# Designing a minibinder against L-rhamnose mutarotase

The target is L-rhamnose mutarotase from Eubacteriales, an enzyme that interconverts the α and β forms of L-rhamnose. The site combines helices, strands and loops, with charged side chains alongside hydrophobic ones.

Target sequence: MEKRVWTGKILPGKLEEYIRTHQQIWPEMTEALNTQGIHNYTIWNNNDTVIGYYECESLQYADKVKQESEICKRWAELMGGIMVLDAEPETNEIKSYQQIFGHK

The starting binder has 67 residues, forming three helices and a short tail.

Starting sequence: QESEEEEKKVKKMLRRLQRMLKIMEKNPGKVSERRVKKMKRVIKEAKKNGDYEKIKKLFYRRMMRAF

Predicted starting complex, target first:
């Protein structure tokens, strides 16, 4: 079982649109998440900050499927007008997070 | 495939990359200033030369993991 946390910022004035697009998620995007082997996906928001968490069998497999998915490309295009992902200061790569605790 | 449709899509991606740069600039110290300046230069040159593939590559690099 592998896990990913990501963070980002909602663009000014876009919070309601961000929430609506997830509450009315495309059925094809739900299928894309399932094909990636993703489950227990939650997204949390405070002000302009968003935090996402999900689990999957393999991050490498999920990422490969995502990169090859036309539906995920269309979702990325939609999200490009709504939010940005946080980046690492030195490399400008998507910020990554390490798990340091878990309780079942 | 169709040049006009591709051009419209790429122009939208470009506007969104430029917006992302403005957001990065508002948070000094969170993103490397050197990398932001480089990204600005690459985007400016791609726009001037009509280099659609470079703009698409930059956009998906930033957004494919967004949800």

All structures and binding outcomes here are computed predictions, with no affinity measurements behind them. Each round mutates the baseline, the best design so far, and is compared with it. Mutations are always in the binder.

Initially, binder helices 1 and 3 lie against the target helix bearing Glu77, and helix 2 approaches the target loop around Asn92. The binder's terminal Phe67 nestles among target His22, Ile25, Met29, Leu33, Tyr41, Ile43 and Trp75.

## Round 1: Lys30Tyr

Lys30Tyr is predicted to diminish binding. The original loop lysine only brushes target Glu88 and Pro89, and the variant cannot be placed reliably. Such marginal contacts do not explain the loss. Lys30 stays.

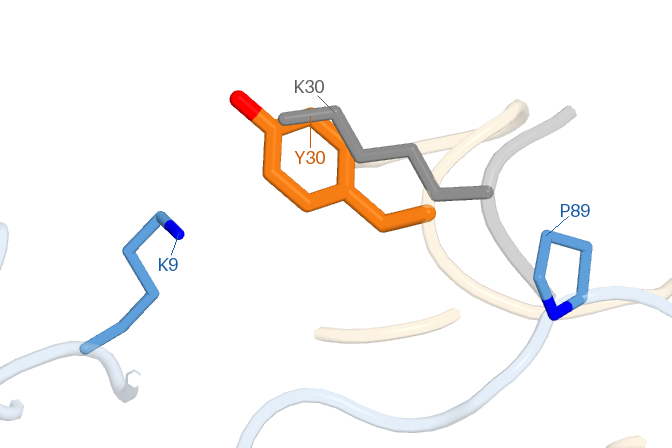
Lys30Tyr overlaid on the earlier pose near target Lys9 and Pro89, with the old side chain gray, the new one orange and target residues blue. The close-ups each come from a single predicted structure, whose polar contacts are dashed; the description keeps to bonds found in a majority of the models.

## Round 2: Lys30Asp, Lys38Ser, Arg65Asp

Lys30Asp, Lys38Ser and Arg65Asp bring a predicted gain and enter the baseline. In the tail, Arg65 lies against target Lys66 and Ile94, close to the positive Arg4. Asp65 instead forms a salt bridge with Lys66, although it sits near the negative Asp63. Asp30 pairs with target Lys95, while helix 2 position 38 makes no lasting contact in either form. Better charge matching plausibly helps, but no mutation is tested alone.

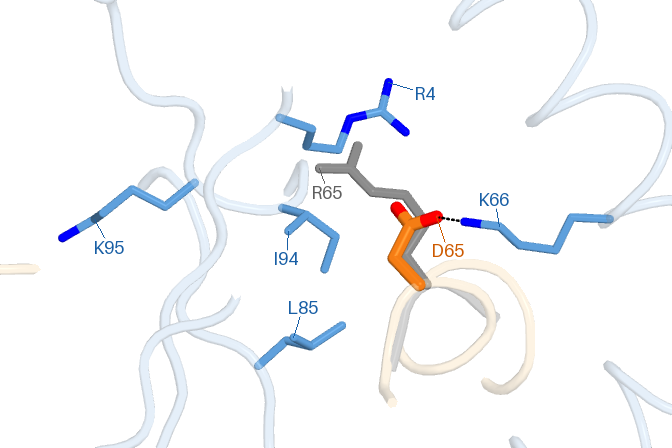
Arg65Asp with target Arg4, Lys66, Ile94 and Lys95.

## Round 3: Ser32Ile, Arg35Asn, Phe59His

With Ser32Ile, Arg35Asn and Phe59His, the modelled interaction gets much weaker. Phe59, in helix 3, covers target Ala76, Glu77 and Gly80, whereas the more polar histidine finds no steady partner. In helix 2, the shorter Asn35 loses arginine's hydrogen bond to the target Glu90 backbone. The binder shifts: loop residue 32 moves from grazing target Pro89 to grazing Leu11 and Pro12, and binder Lys9 and Met13 leave Glu77. The baseline holds.

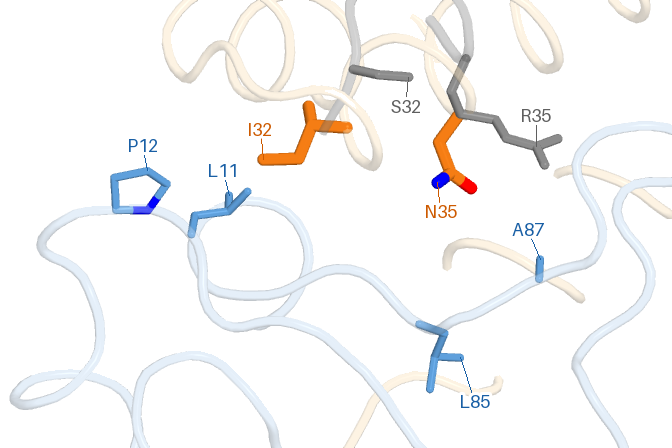
Arg35Asn and Ser32Ile, with the old binder overlaid on the new pose, near target Leu11, Pro12, Leu85 and Ala87.

## Round 4: Arg16His, Arg19Lys, Val31Ile

The combination of Arg16His, Arg19Lys and Val31Ile ranks far lower and is dropped. In helix 1, Arg16 hydrogen-bonds to the target Glu77 backbone and lies over Gly80 and Gly81, while Arg19 rests on target Leu11. Val31 only skims target Pro89. Histidine may be too short to replace Arg16, but without a dependable pose this remains conjecture.

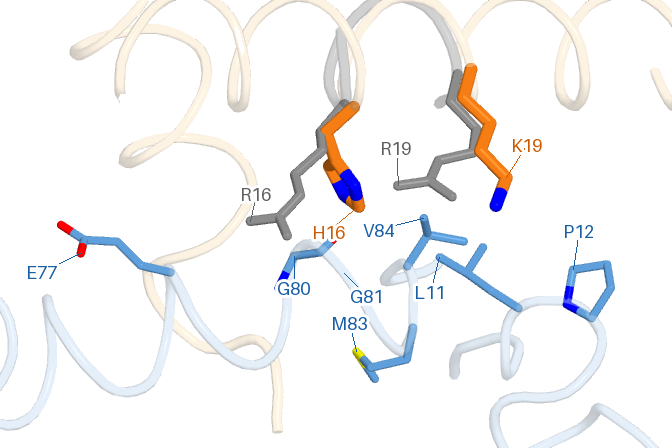
Arg16His and Arg19Lys overlaid on the earlier pose near target Leu11, Glu77, Gly80 and Gly81.

## Round 5: Arg35Met, Met39Arg, Arg61Met

Arg35Met, Met39Arg and Arg61Met leave the design much less likely to bind, by the model, and are discarded. Met39 in helix 2 and Arg61 in helix 3 have only glancing contacts, with target Asn92 and Ile94 respectively. Methionine cannot supply Arg35's hydrogen bond to Glu90, which may matter, though no trustworthy pose emerges.

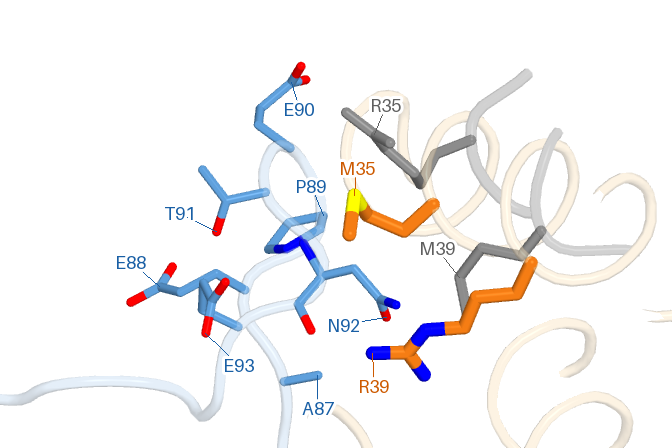
Arg35Met and Met39Arg overlaid on the earlier pose beside the target loop from Ala87 to Glu93.

## Round 6: Arg16Leu, Tyr60Gln, Arg61Thr

A large predicted loss follows Arg16Leu, Tyr60Gln and Arg61Thr, so the baseline stands. Leucine cannot donate Arg16's hydrogen bond. Glutamine lacks the ring of Tyr60, which lies against target Lys73 and Glu77 and hydrogen-bonds to the latter. Arg61 is peripheral. Disturbing Glu77's partners on both helices is a plausible cause, but the variant's placement is uncertain.

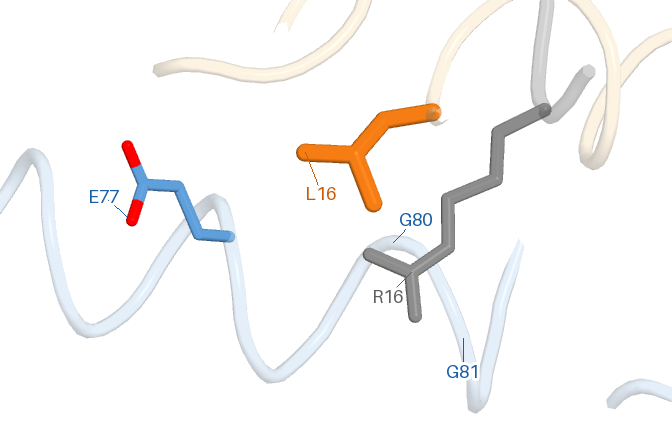
Arg16Leu with target Glu77, Gly80 and Gly81.

## Round 7: Ile23Phe, Lys47Leu, Arg62Val

Together, Ile23Phe, Lys47Leu and Arg62Val are predicted to boost binding, and all carry forward. In helix 1, Ile23 touches target Val84, while the larger phenylalanine spreads across target Lys9, Leu11 and Pro12, a surface rich in nonpolar carbon. In helix 3, Val62 trades arginine's hydrogen bonds with target Asn92 for simple packing. Position 47, in helix 2, stays off the interface. Meanwhile, Arg35 switches its backbone partner from target Glu90 to Leu85. The ring is an appealing explanation, but its contribution is not isolated.

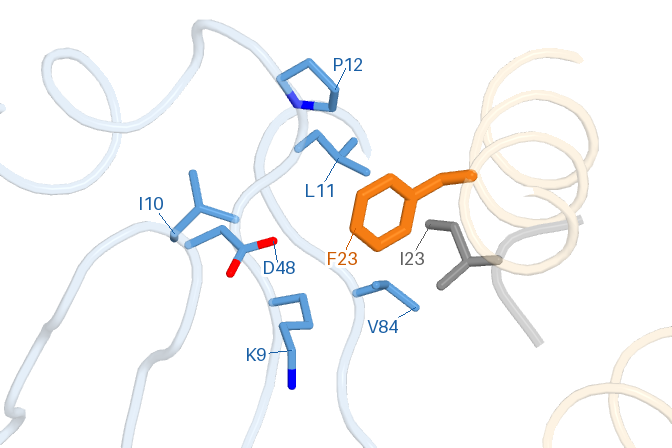
Ile23Phe with target Lys9, Leu11, Pro12 and Val84.

## Round 8: Arg34Tyr, Met64Ile, Ala66Tyr

Arg34Tyr, Met64Ile and Ala66Tyr sharply weaken the modelled interaction and are not kept. In helix 2, residue 34 moves from target Pro89 to Glu90. Ile64, ending helix 3, retains methionine's contacts with target Lys66, Cys72 and Lys73. Tyr66 keeps alanine's target neighbors Met79 and Met83, adds Val84 and Leu85, and hydrogen-bonds to the Leu85 backbone. Yet binder Arg16, Val31 and Phe59 each lose contact with part of the target. A bulky tail residue may gain local contacts while prying other parts away.

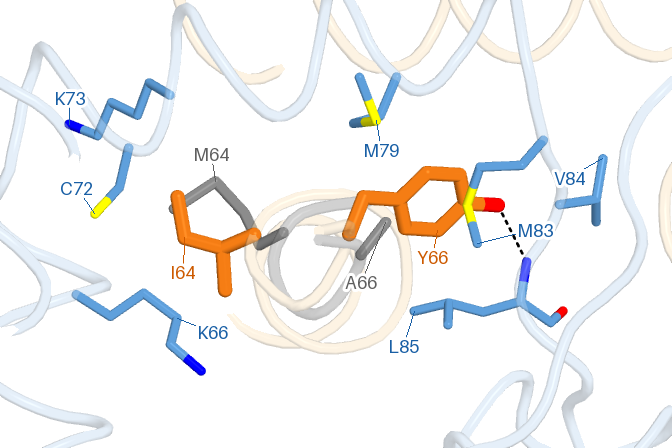
Ala66Tyr and Met64Ile with target Lys66, Cys72, Met79, Met83 and Leu85.

## Round 9: Arg16Lys

Arg16Lys ranks higher and joins the baseline. Lysine preserves the hydrogen bond to the target Glu77 backbone and the packing on Gly80. Binder Arg19 regains target Leu11, and Ala66 regains Leu85, although Arg61 loses a hydrogen bond to Thr91. Lysine keeps a long reach and a positive donor, and its smaller tip may let the binder settle better.

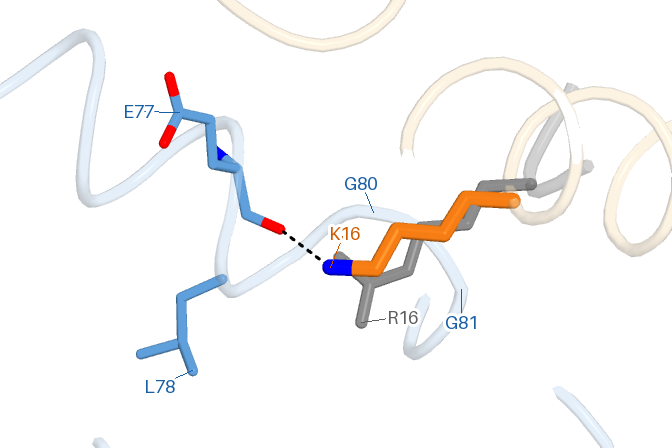
Arg16Lys with target Glu77, Leu78, Gly80 and Gly81.

## Round 10: Val31Phe

Val31Phe makes the design more likely to bind, by the model, and is retained. Valine has no stable contact here, but phenylalanine reaches from the loop to target Lys9 and Val84. Neighboring Asp30 also gains a salt bridge with that lysine. The ring probably covers exposed nonpolar surface while positioning the loop for charge pairing.

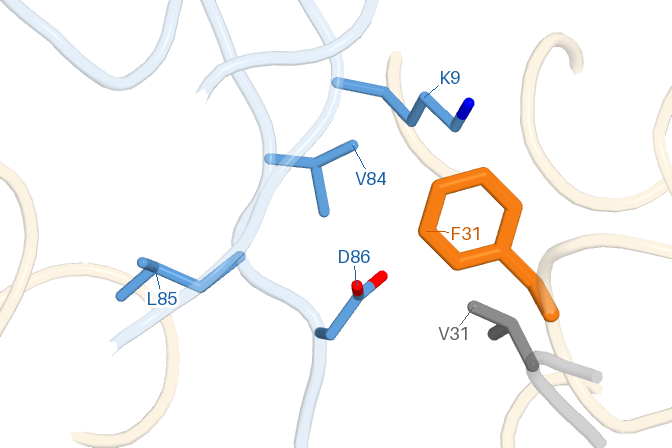
Val31Phe with target Lys9, Val84, Leu85 and Asp86.

## Round 11: Phe23Leu, Arg61Leu, Phe67Trp

Phe23Leu, Arg61Leu and Phe67Trp produce a steep predicted loss, leaving the baseline unchanged. Leu23 keeps only target Leu11, giving up Lys9, Pro12 and Val84. Leu61 rests on target Asn92, as arginine does. Trp67 keeps most of phenylalanine's pocket contacts and reaches target Trp6, but the Asp30 salt bridge disappears. Reduced coverage at 23 or crowding at 67 could be responsible.

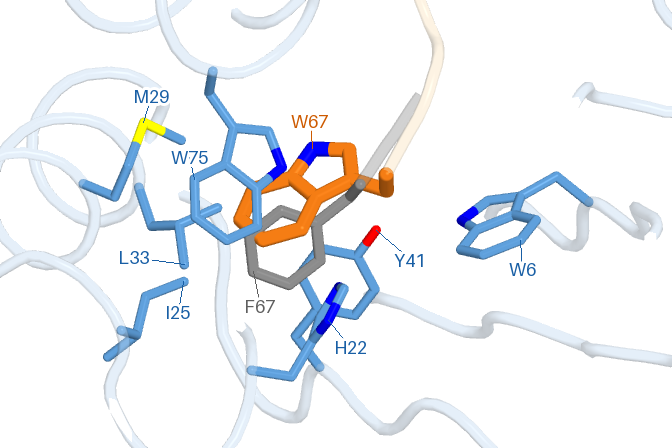
Phe67Trp with target Trp6, His22, Met29, Tyr41 and Trp75.

## Round 12: Lys9Glu, Arg35Glu, Phe67Leu

The variant carrying Lys9Glu, Arg35Glu and Phe67Leu ranks much lower and is set aside. Reversing the charge of binder Lys9 removes its salt bridge to target Glu77. Glu35 merely packs on target Asn92, losing arginine's hydrogen bonds to Leu85 and Asn92 and its contact with Ala87 and Pro89. Leu67 no longer packs against target His22, Ile25 or Leu33. Both glutamates face acidic regions, so charge mismatch may contribute.

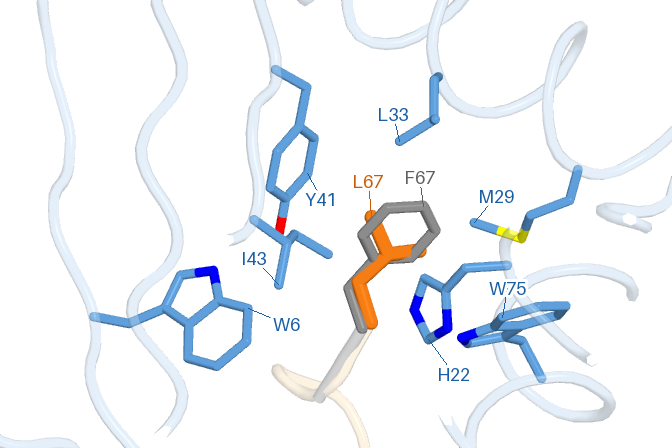
Phe67Leu with target His22, Met29, Leu33, Tyr41 and Trp75.

## Round 13: Phe67Met

Phe67Met leaves predicted binding about the same, and Phe67 stays. Methionine misses target Ile25 and Leu33 but still contacts His22, Met29, Tyr41, Ile43 and Trp75. Its backbone keeps the hydrogen bond to His22 and exchanges Tyr18 for Trp75. A flexible hydrophobic chain apparently serves this pocket as well as a ring.

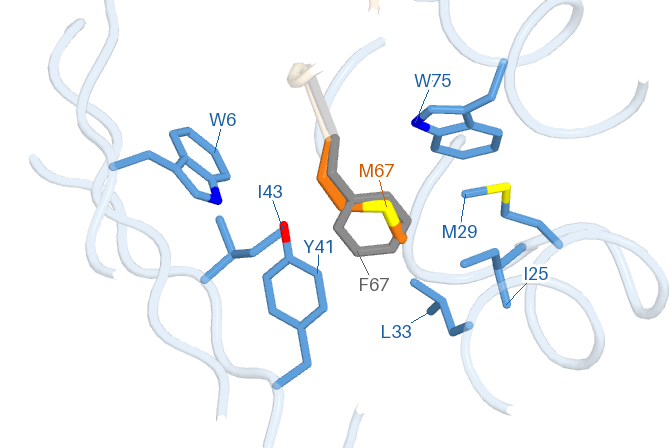
Phe67Met with target Ile25, Met29, Leu33, Tyr41 and Trp75.

## Round 14: Met13Asn, Arg35Phe, Phe67Trp

Met13Asn, Arg35Phe and Phe67Trp are predicted to diminish binding greatly, and none is adopted. In helix 1, Asn13 scarcely reaches target Glu77, against which methionine packs. Phe35 touches target Asn92 but cannot replace arginine's hydrogen bonds. Trp67 again extends to target Trp6. It has now featured in two large predicted losses, though never alone.

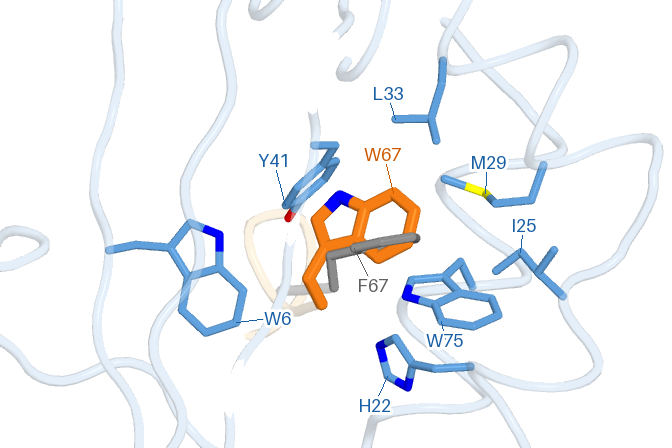
Phe67Trp with target Trp6, His22, Ile25, Leu33 and Trp75.

## Round 15: Arg61Ile

Arg61Ile ranks level with the baseline, which is retained. Isoleucine packs on target Asn92 just as arginine does, while binder Met24 replaces Phe23 against target Val84. Positive charge seems unnecessary at 61, suggesting that the other mutations drive the predicted losses in rounds 5, 6 and 11.

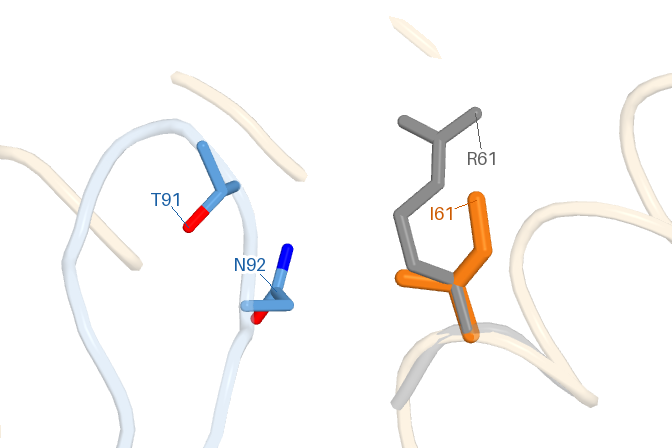
Arg61Ile with target Thr91 and Asn92.

## Round 16: Lys54Ala

With Lys54Ala, the modelled interaction is essentially unchanged. Neither side chain at this helix 3 position engages the target, consistent with that result. Lys54 remains.

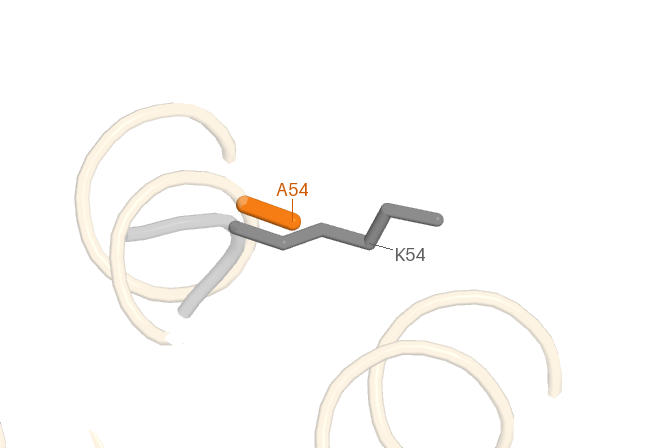
Lys54Ala, with no target residue near enough to draw.

## Round 17: Arg61Ser

Arg61Ser gives no clear predicted gain or loss, so Arg61 stays. Serine hydrogen-bonds to target Asn92 in place of arginine's packing, but Arg35 loses its own bond to that residue. The exchange may simply cancel out.

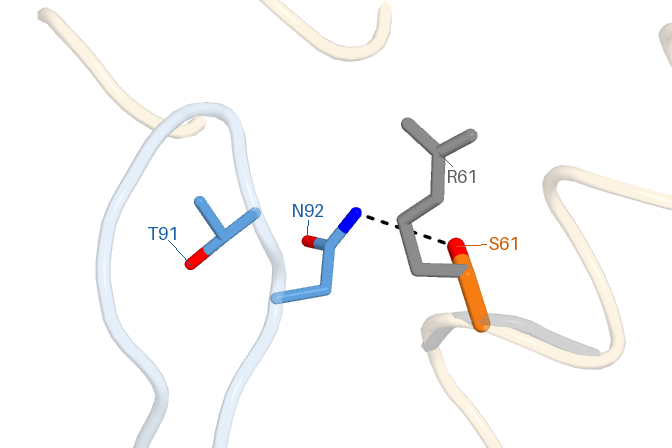
Arg61Ser with target Thr91 and Asn92.

## The resulting design

The best design comes from round 10 and carries Arg16Lys, Ile23Phe, Lys30Asp, Val31Phe, Lys38Ser, Lys47Leu, Arg62Val and Arg65Asp. By the model, it is far more likely to bind than the start, and its interface is confidently predicted.

Final sequence: QESEEEEKKVKKMLRKLQRMLKFMEKNPGDFSERRVKSMKRVIKEALKNGDYEKIKKLFYRVMMDAF

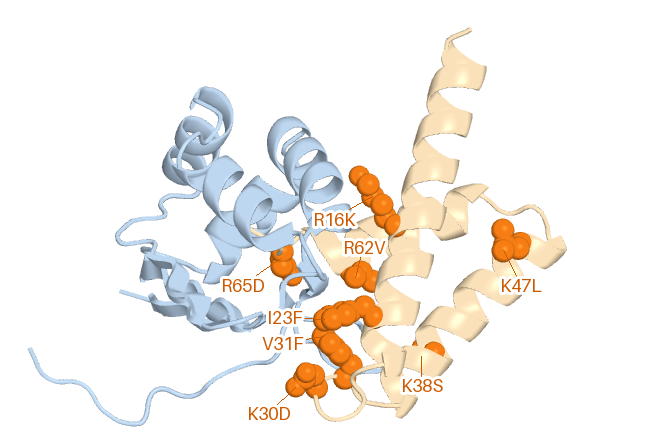
The final complex, with the target pale blue, the binder pale orange and side chains that differ from the start as orange spheres.

## What this target wants from a binder

The predictions favor a hydrophobic anchor, phenylalanine or methionine, at binder position 67 in the pocket around target Met29, Tyr41 and Trp75. They also favor phenylalanines at 23 and 31 over the target's Lys9 and Val84 patch, with direct evidence for 31.

Along the target's Glu77 helix, lysine is preferred at binder position 16, supported by Lys9, Met13, Phe59, Tyr60, Met63 and Met64. Binder Arg35 offers long-reaching hydrogen bonds to target Leu85 and Asn92, while aspartates at 30 and 65 complement target Lys9 and Lys66. Binder positions 54 and 61 tolerate the substitutions tested singly.

The predictions caution against replacing Arg35, shortening residue 16, putting an acid opposite target Glu77, removing rings at 23, 59 or 60, and enlarging residues 66 or 67. These warnings come from combined mutations, so each is provisional. Tyrosine at 30 is disfavored on its own, in the starting design.